Engineer: The target is a MaoC family dehydratase from Hyphomicrobiales: MYQVGHEFSKPYVFTAENIRRFAEEAGDDNPYHRDETKAAASRFGGIIASGPHMSAVLMAVCASSMAGKRDGVGLDFNFRFIKAIPAGTSTSLAWTVTGIEPHAGLKGDLVTLDGRIVDEAGKVYVTCQARTVVWPDKAGV

The starting nanobody, numbered sequentially along its chain, is: DVQLQASGGGSVQAGGSLRLSCVASQNIYRFAVTGWYRQVPGSQRERVALILAGRIIYAGSVEGRFTISRDNAKNSIYLQMNNLKPEDSAVYYCRANGVREYWGQGTQVTVSS

This is the structural model for those sequences.
């Protein structure tokens, strides 16, 4: 299933509504994710996505690539937040497999991946380097 | 640091073809966005063709005439430009974008009527 160079992605629109909803669920009181007036007065000129929101939706694409096929766990995710994402931005949440090797301690495949959030103008908002372990056993997959 | 070297520009009559090449000093598939932009003097650089996240995006003015491709083994991206028009005349730049943005030095394309 996984091989080096394998890519997968999902379109995702950051809206003021889903940015607010995520902030509420996370207990994130920063007004730049919820208060249009304060966000408009900020250096960002409007509502922006939170770091946790951006991280969560990008990680979810990686996790969902395994769902129902194989057991897998994340070991680490190293995020770089490069540009703020304004409400209304259409993005692609994408991953490329960069390495696969045996993981002796967990008795599975160590899969390394590069993740990113980009738009159609070629802007890069977030990058992520991830290490996961995927078990290739077919028992339940 | 990443170096990008663009080549393949030149002069051609309207209706002709050119193929641009851009070679990267590191693995090209590790960049989040790669592609081609062009610039006419006095204007901003404009998107021509991008590879991002397994998708290919073209400017509307070149769709159907230009084809971007990537050869990971050669660390290269290409732009095949067919049915060239005088309005395609520009300096063409390759771009690789990720944590940092890198540009090639550009290659001139001149299409005469």
């Amino acid at each position: 299933m996984y091989q080096v160079g394998h890519e997968f992605s999902k379109p995702y629109v950051f809206t003021a509504e889903n940015i607010r909803r995520f902030a509420e669920e996370a207990g994130d009181d920063n007004p730049y994710h919820r208060d249009e007036t304060k966000a408009a007065a900020s250096r960002f000129g409007g509502i922006i996505a939170s770091g946790p929101h951006m991280s969560a939706v990008l990680m979810a694409v990686c996790a969902s690539s395994m769902a129902g096929k194989r057991d897998g766990v994340g070991l680490d995710f190293n995020f770089r937040f490069i540009k703020a994402i304004p409400a209304g931005t259409s993005t692609s949440l994408a991953w490329t497999v960069t390495g696969i090797e045996p993981h002796a301690g967990l008795k599975g495949d160590l899969v390394t991946l590069d993740g990113r959030i980009v738009d159609e103008a070629g802007k890069v908002y977030v990058t992520c380097q991830a290490r996961t372990v995927v078990w290739p056993d077919k028992a339940g997959v | 640091d990443v170096q990008l070297q663009a080549s393949g520009g030149g002069s051609v009559q309207a209706g002709g073809s050119l193929r641009l090449s851009c070679v990267a000093s590191q693995n090209i598939y590790r960049f989040a966005v790669t592609g081609w932009y062009r610039q006419v003097p006095g204007s901003q650089r404009e998107r021509v063709a991008l590879i991002l996240a397994g998708r290919i995006i073209y400017a509307g003015s070149v769709e159907g005439r230009f084809t971007i491709s990537r050869d990971n083994a050669k660390n290269s991206i290409y732009l095949q430009m067919n049915n060239l028009k005088p309005e395609d005349s520009a300096v063409y730049y390759c771009r690789a974008n990720g944590v940092r943005e890198y540009w090639g030095q550009g290659t001139q394309v001149t299409v005469s009527s």

Analyst: All structures and binding effects discussed here are predicted rather than measured.

Engineer: In the binder's CDR3, Asn97 hydrogen-bonds to the backbone of target Gly122 and rests against target Val124. Tighter or looser binding after p.Asn97Leu?

Analyst: Much looser, by prediction. The candidate has no reliable placement on the target. A bulkier, wholly nonpolar side chain may fit poorly so close to the target's polar backbone. The starting design remains the reference, our best so far.

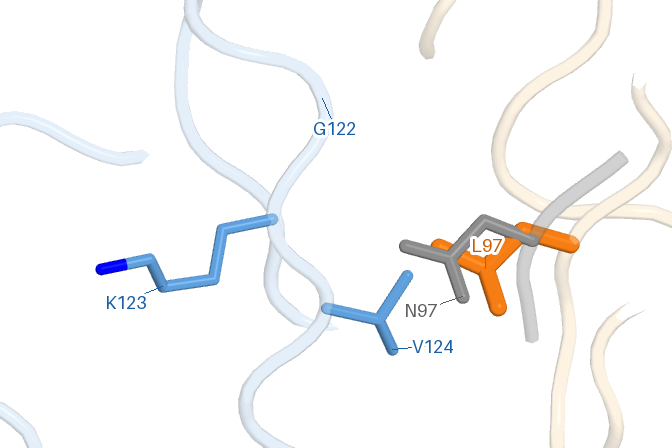
The p.Asn97Leu swap, with the old side chain gray, the new one orange, and target Gly122, Lys123 and Val124 blue. The close-ups each come from a single predicted structure, whose polar contacts are dashed; the text follows the consensus of the predictions, so the two can differ.

Engineer: Gly54 in CDR2 makes a backbone hydrogen bond to target Glu7. What is your best estimate: does p.Gly54Leu strengthen, weaken or preserve binding?

Analyst: Weakens it greatly, by this estimate, and no convincing complex emerges. Glycine allows backbone angles and close approaches that leucine cannot, and this loop may need them.

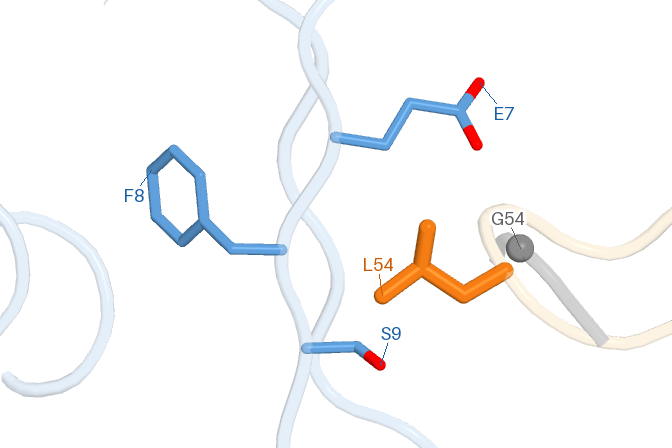
The p.Gly54Leu swap beside target Glu7, Phe8 and Ser9.

Engineer: Back to binder Asn97, which contacts target Gly122 and Val124. Does p.Asn97Thr leave binding unchanged?

Analyst: Yes, about unchanged in the prediction. Threonine only grazes those two residues, which suggests that the hydrogen bond is dispensable if the side chain stays small and polar. The reference keeps asparagine.

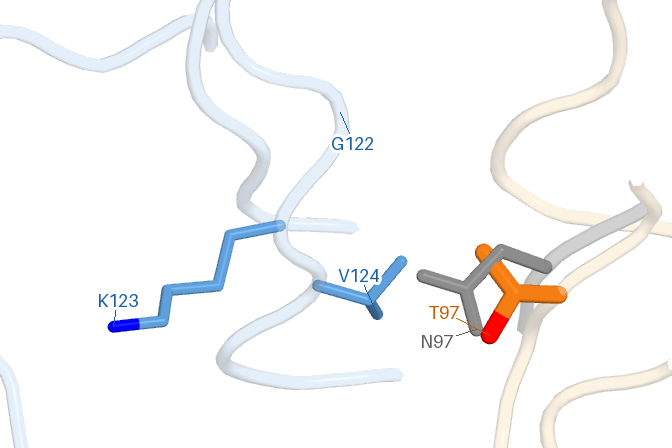
The p.Asn97Thr swap with target Gly122, Lys123 and Val124.

Engineer: Arg55 in CDR2 lies against target Glu120 and forms a salt bridge with it. Tighter or looser after p.Arg55His?

Analyst: Neither, really, as modelled. Histidine gives up Glu120 and just brushes target Ser9 and Ser92. That salt bridge seems to contribute little on balance, but the swap is not carried forward.

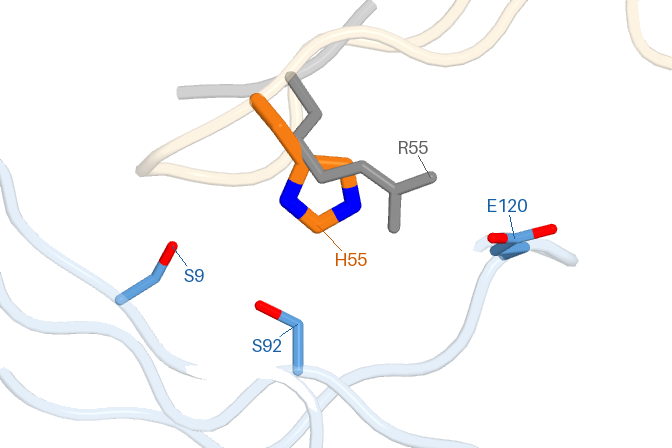
The p.Arg55His swap with target Ser9, Ser92 and Glu120.

Engineer: Arg30 in CDR1 sits against target Thr98 and Asp114, pairing its charge with the aspartate. Would you estimate that p.Arg30Trp strengthens, weakens or preserves binding?

Analyst: Weakens it sharply, by this estimate. The binder cannot be placed with confidence. Tryptophan cannot form the salt bridge, and its rigid rings probably fit badly where a flexible arginine lies.

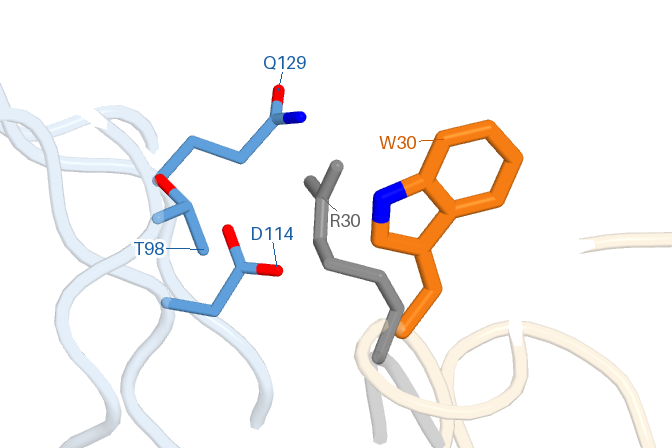
The p.Arg30Trp candidate laid onto the reference's pose, with target Thr98, Asp114 and Gln129.

Engineer: Does p.Arg30Ser, at that same contact with target Thr98 and Asp114, leave binding unchanged?

Analyst: No, predicted binding goes down, and the binding position is uncertain. Serine is unlikely to clash, so the loss points to arginine's own reach and charge being useful.

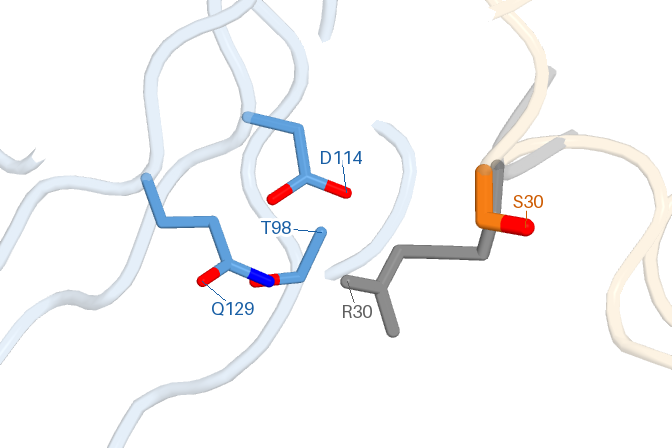
The p.Arg30Ser swap with target Thr98, Asp114 and Gln129.

Engineer: Ala32 in CDR1 nestles against target Arg116 and Val124. Tighter or looser after p.Ala32Tyr?

Analyst: Far looser, the prediction says, with no dependable arrangement of the two proteins. A space that suits a methyl group probably cannot take a phenol ring without pushing them apart.

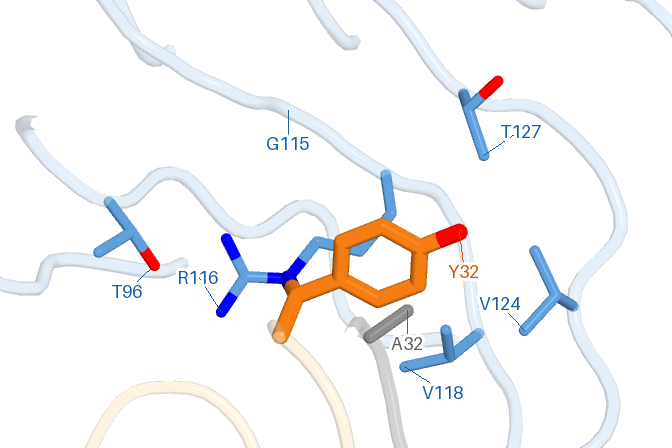
The p.Ala32Tyr swap among target residues including Thr96, Arg116, Val118 and Val124.

Engineer: Leu52 in CDR2 presses on Val118, in a target strand. Do you expect p.Leu52Lys to strengthen, weaken or preserve binding?

Analyst: I expect it to weaken binding greatly. No trustworthy contacts emerge. Leucine likely matches the valine in both shape and nonpolar character, whereas lysine is longer and brings a charge that is costly to bury.

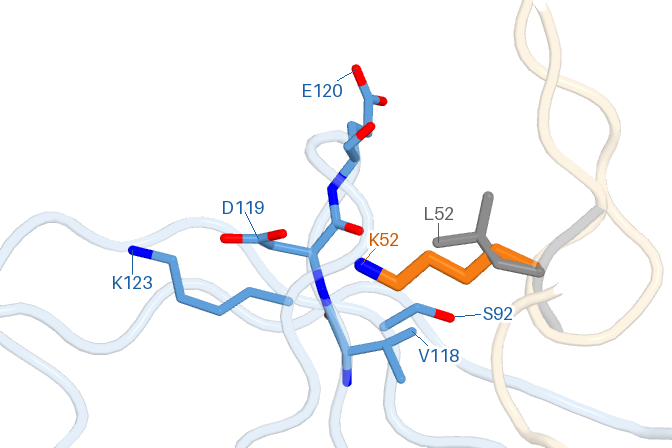
The p.Leu52Lys candidate laid onto the reference's pose, near target Val118, Asp119 and Glu120.

Engineer: Val33 in CDR1 touches target Val118 and Gly122. Does p.Val33Ile leave binding unchanged?

Analyst: No, computed binding goes down, and the candidate finds no clear seat on the target. Isoleucine adds only one carbon, so I infer that the fit here is already snug.

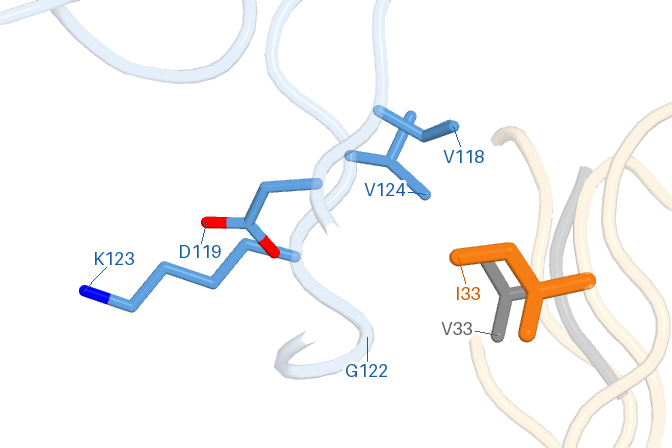
The p.Val33Ile swap near target Val118, Gly122 and Val124.

Engineer: The reference still has Arg30 against target Thr98 and Asp114. Tighter or looser after p.Arg30Glu?

Analyst: Looser, as predicted here, with the docking unresolved. Glutamate would put a negative charge near the target's aspartate. Since tryptophan and serine also lose ground, the missing salt bridge is a plausible common cause.

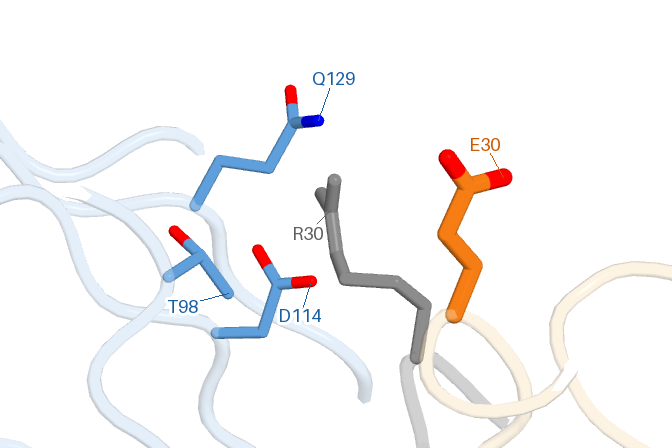
The p.Arg30Glu swap with target Thr98, Asp114 and Gln129.

Engineer: Binder Asn97 has its hydrogen bond to target Gly122 and its contact with target Val124. By your estimate, does p.Asn97Asp strengthen, weaken or preserve binding?

Analyst: Roughly preserves it, by this estimate. Aspartate stays against Val124 but loses the hydrogen bond. Elsewhere, binder Tyr29 gains contact with target Val4, while binder Val99 leaves target Ile82. These shifts may offset one another, and the reference stays as it is.

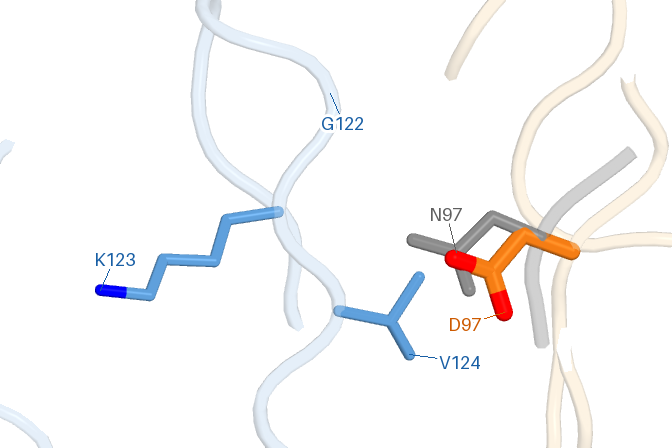
The p.Asn97Asp swap with target Gly122, Lys123 and Val124.

Engineer: Ala53 in CDR2 forms a backbone hydrogen bond to target Ser9. Does p.Ala53Gln leave binding unchanged?

Analyst: No, modelled binding falls steeply, and there is no credible bound structure. A backbone bond requires the loop to approach the target's strand closely, which a long glutamine may prevent.

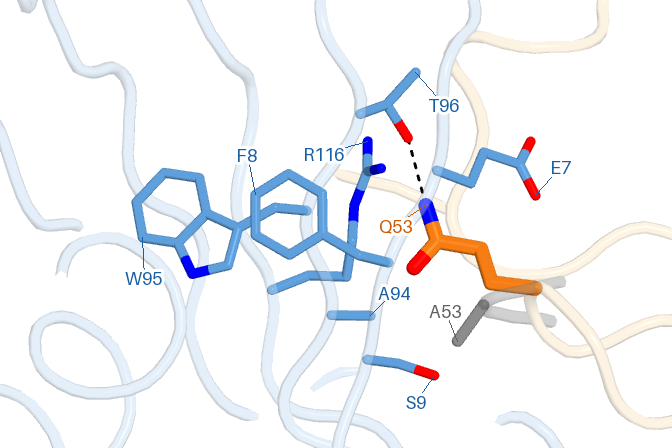
The p.Ala53Gln swap among target residues including Glu7, Ser9, Ala94 and Arg116.

Engineer: Returning to binder Leu52 on target Val118, tighter or looser after p.Leu52Phe?

Analyst: Much looser, by prediction, with no settled orientation. Phenylalanine is hydrophobic too, so that property alone appears insufficient. Its broad, flat ring may not fit where leucine's branched tip does.

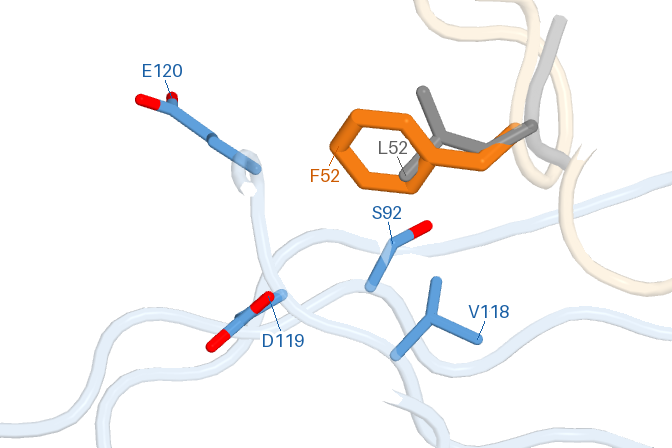
The p.Leu52Phe swap with target Ser92, Val118, Asp119 and Glu120.

Engineer: Val99 in CDR3 leans on target Arg80, Ile82 and Thr127. Could you estimate whether p.Val99Gly strengthens, weakens or preserves binding?

Analyst: Strengthens, by this estimate, and this candidate becomes the reference. Glycine only skims Ile82 and Thr127. Binder Tyr29 picks up target Val4, and binder Asn97 loses its hydrogen bond to target Gly122. Less local contact does not itself explain a gain, but a smaller, more flexible residue may let the whole binder settle better.

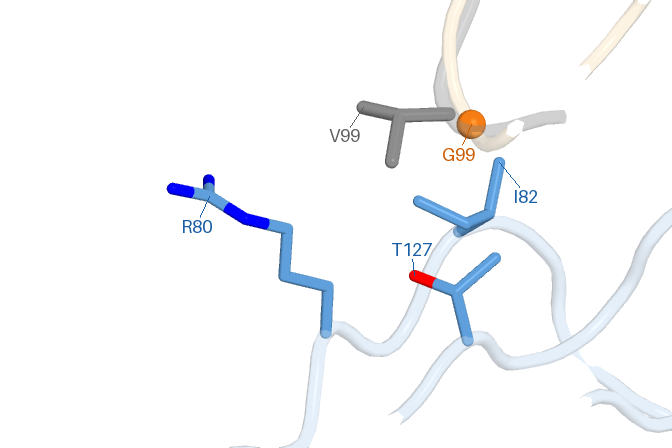
The p.Val99Gly swap with target Arg80, Ile82 and Thr127.

Engineer: In this new reference, binder Arg55 retains its salt bridge to target Glu120. Does p.Arg55Tyr leave binding unchanged?

Analyst: No, predicted binding drops a long way, and the complex is poorly defined. Histidine is tolerated in the starting design without that bridge, so tyrosine's larger ring, or the changed background, is a likelier cause than lost charge alone.

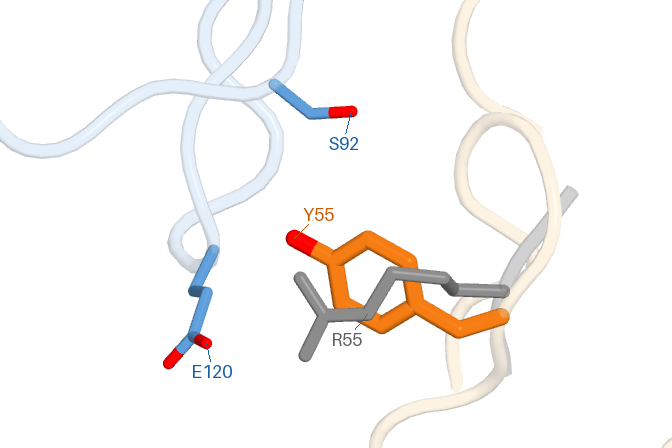
The p.Arg55Tyr swap with target Ser92 and Glu120.

Engineer: Binder Leu52 still meets target Val118. Tighter or looser after p.Leu52Trp?

Analyst: Far looser, as computed, with no reliable view of the new contacts. Taken with lysine and phenylalanine, this suggests a site with little room for anything longer or wider than leucine.

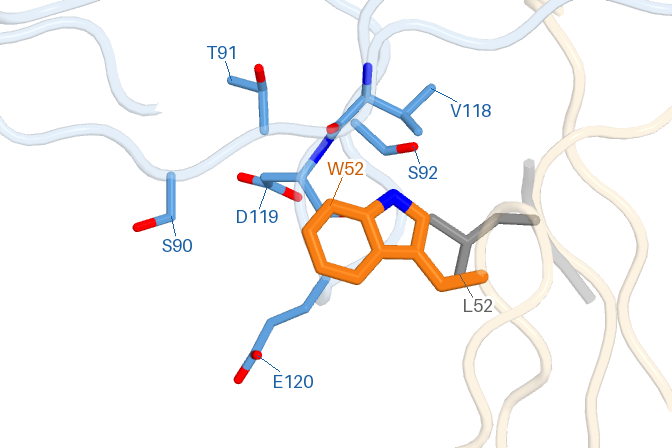
The p.Leu52Trp swap near target Ser92, Val118 and Glu120.

Engineer: With Gly99 in the binder, its Asn97 now rests only on target Val124. Would p.Asn97Asp strengthen, weaken or preserve binding here?

Analyst: Strengthen it, by this estimate, so the swap joins p.Val99Gly in the reference. Aspartate keeps the Val124 contact, leaving no obvious explanation for the gain. Perhaps the swap costs less now that there is no hydrogen bond to lose. A neutral swap in one background can help in another.

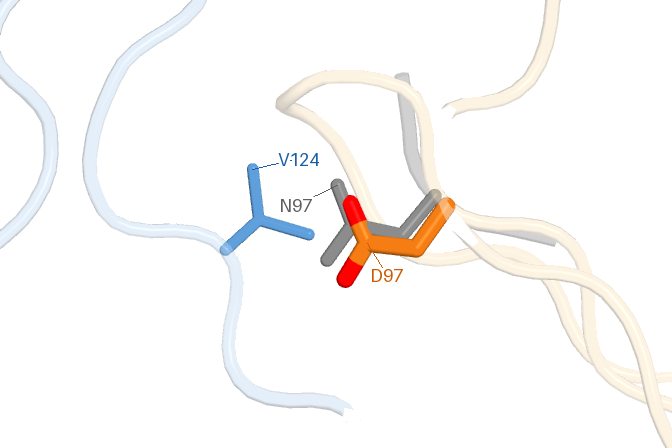
The p.Asn97Asp swap beside target Val124.

Engineer: Ile56 in CDR2 has no consistent contact with the target. Does p.Ile56Thr leave binding unchanged?

Analyst: No, predicted binding goes up, and the swap is kept. Threonine makes no lasting contact either, so the interface does not explain this. It might act indirectly on the loop's shape, since its neighbours Arg55 and Ile57 both reach target Glu120.

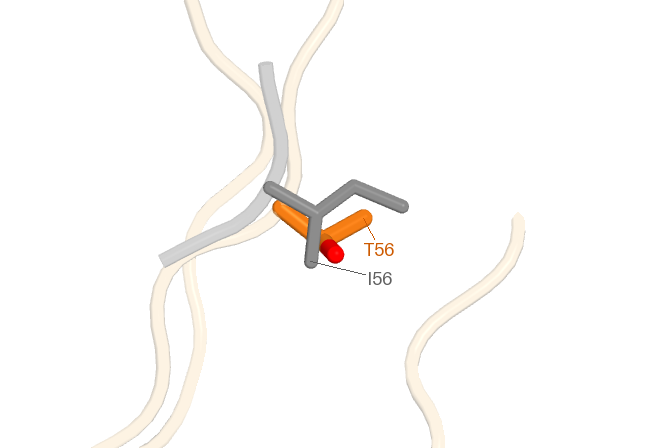
The p.Ile56Thr swap, with no target residue close enough to be drawn.

Engineer: Which design is best overall?

Analyst: The one carrying p.Ile56Thr+p.Asn97Asp+p.Val99Gly. It is predicted to bind far better than the start, with a confidently modelled interface. Its sequence is: DVQLQASGGGSVQAGGSLRLSCVASQNIYRFAVTGWYRQVPGSQRERVALILAGRTIYAGSVEGRFTISRDNAKNSIYLQMNNLKPEDSAVYYCRADGGREYWGQGTQVTVSS

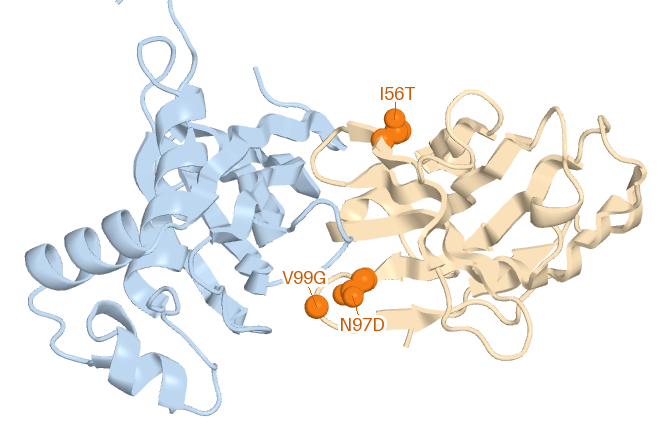
The final complex, with the target pale blue, the binder pale orange, and the side chains changed by p.Ile56Thr+p.Asn97Asp+p.Val99Gly as orange spheres.

Engineer: What does this target want from a binder?

Analyst: The predictions favor a close fit of compact nonpolar side chains. Binder Ala32 meets target Arg116 and Val124, binder Val33 meets target Gly122 and Val124, and binder Leu52 meets target Val118. They also favor keeping binder Ala53 and Gly54 tiny, where backbone hydrogen bonds reach target Ser9 and Glu7.

Around these, binder Arg30, Arg55 and Arg70 pair with target Asp114, Glu120 and Glu7, respectively. Arg30 outperforms every replacement tried, while position 55 tolerates histidine in the starting design. Binder Arg47 and Arg95 hydrogen-bond to the target backbone at Glu120 and Gly122. Binder Tyr29 covers target Val4, Thr96 and Thr98, and binder Ile57 rests on target Glu120. No swap tests those four positions or Arg70.

In the binder, the favored combination is aspartate at 97, glycine at 99 and threonine at 56. The predictions argue against leucine at 97, tyrosine at 55, removing arginine at 30, and adding bulk at 32, 33, 52, 53 or 54.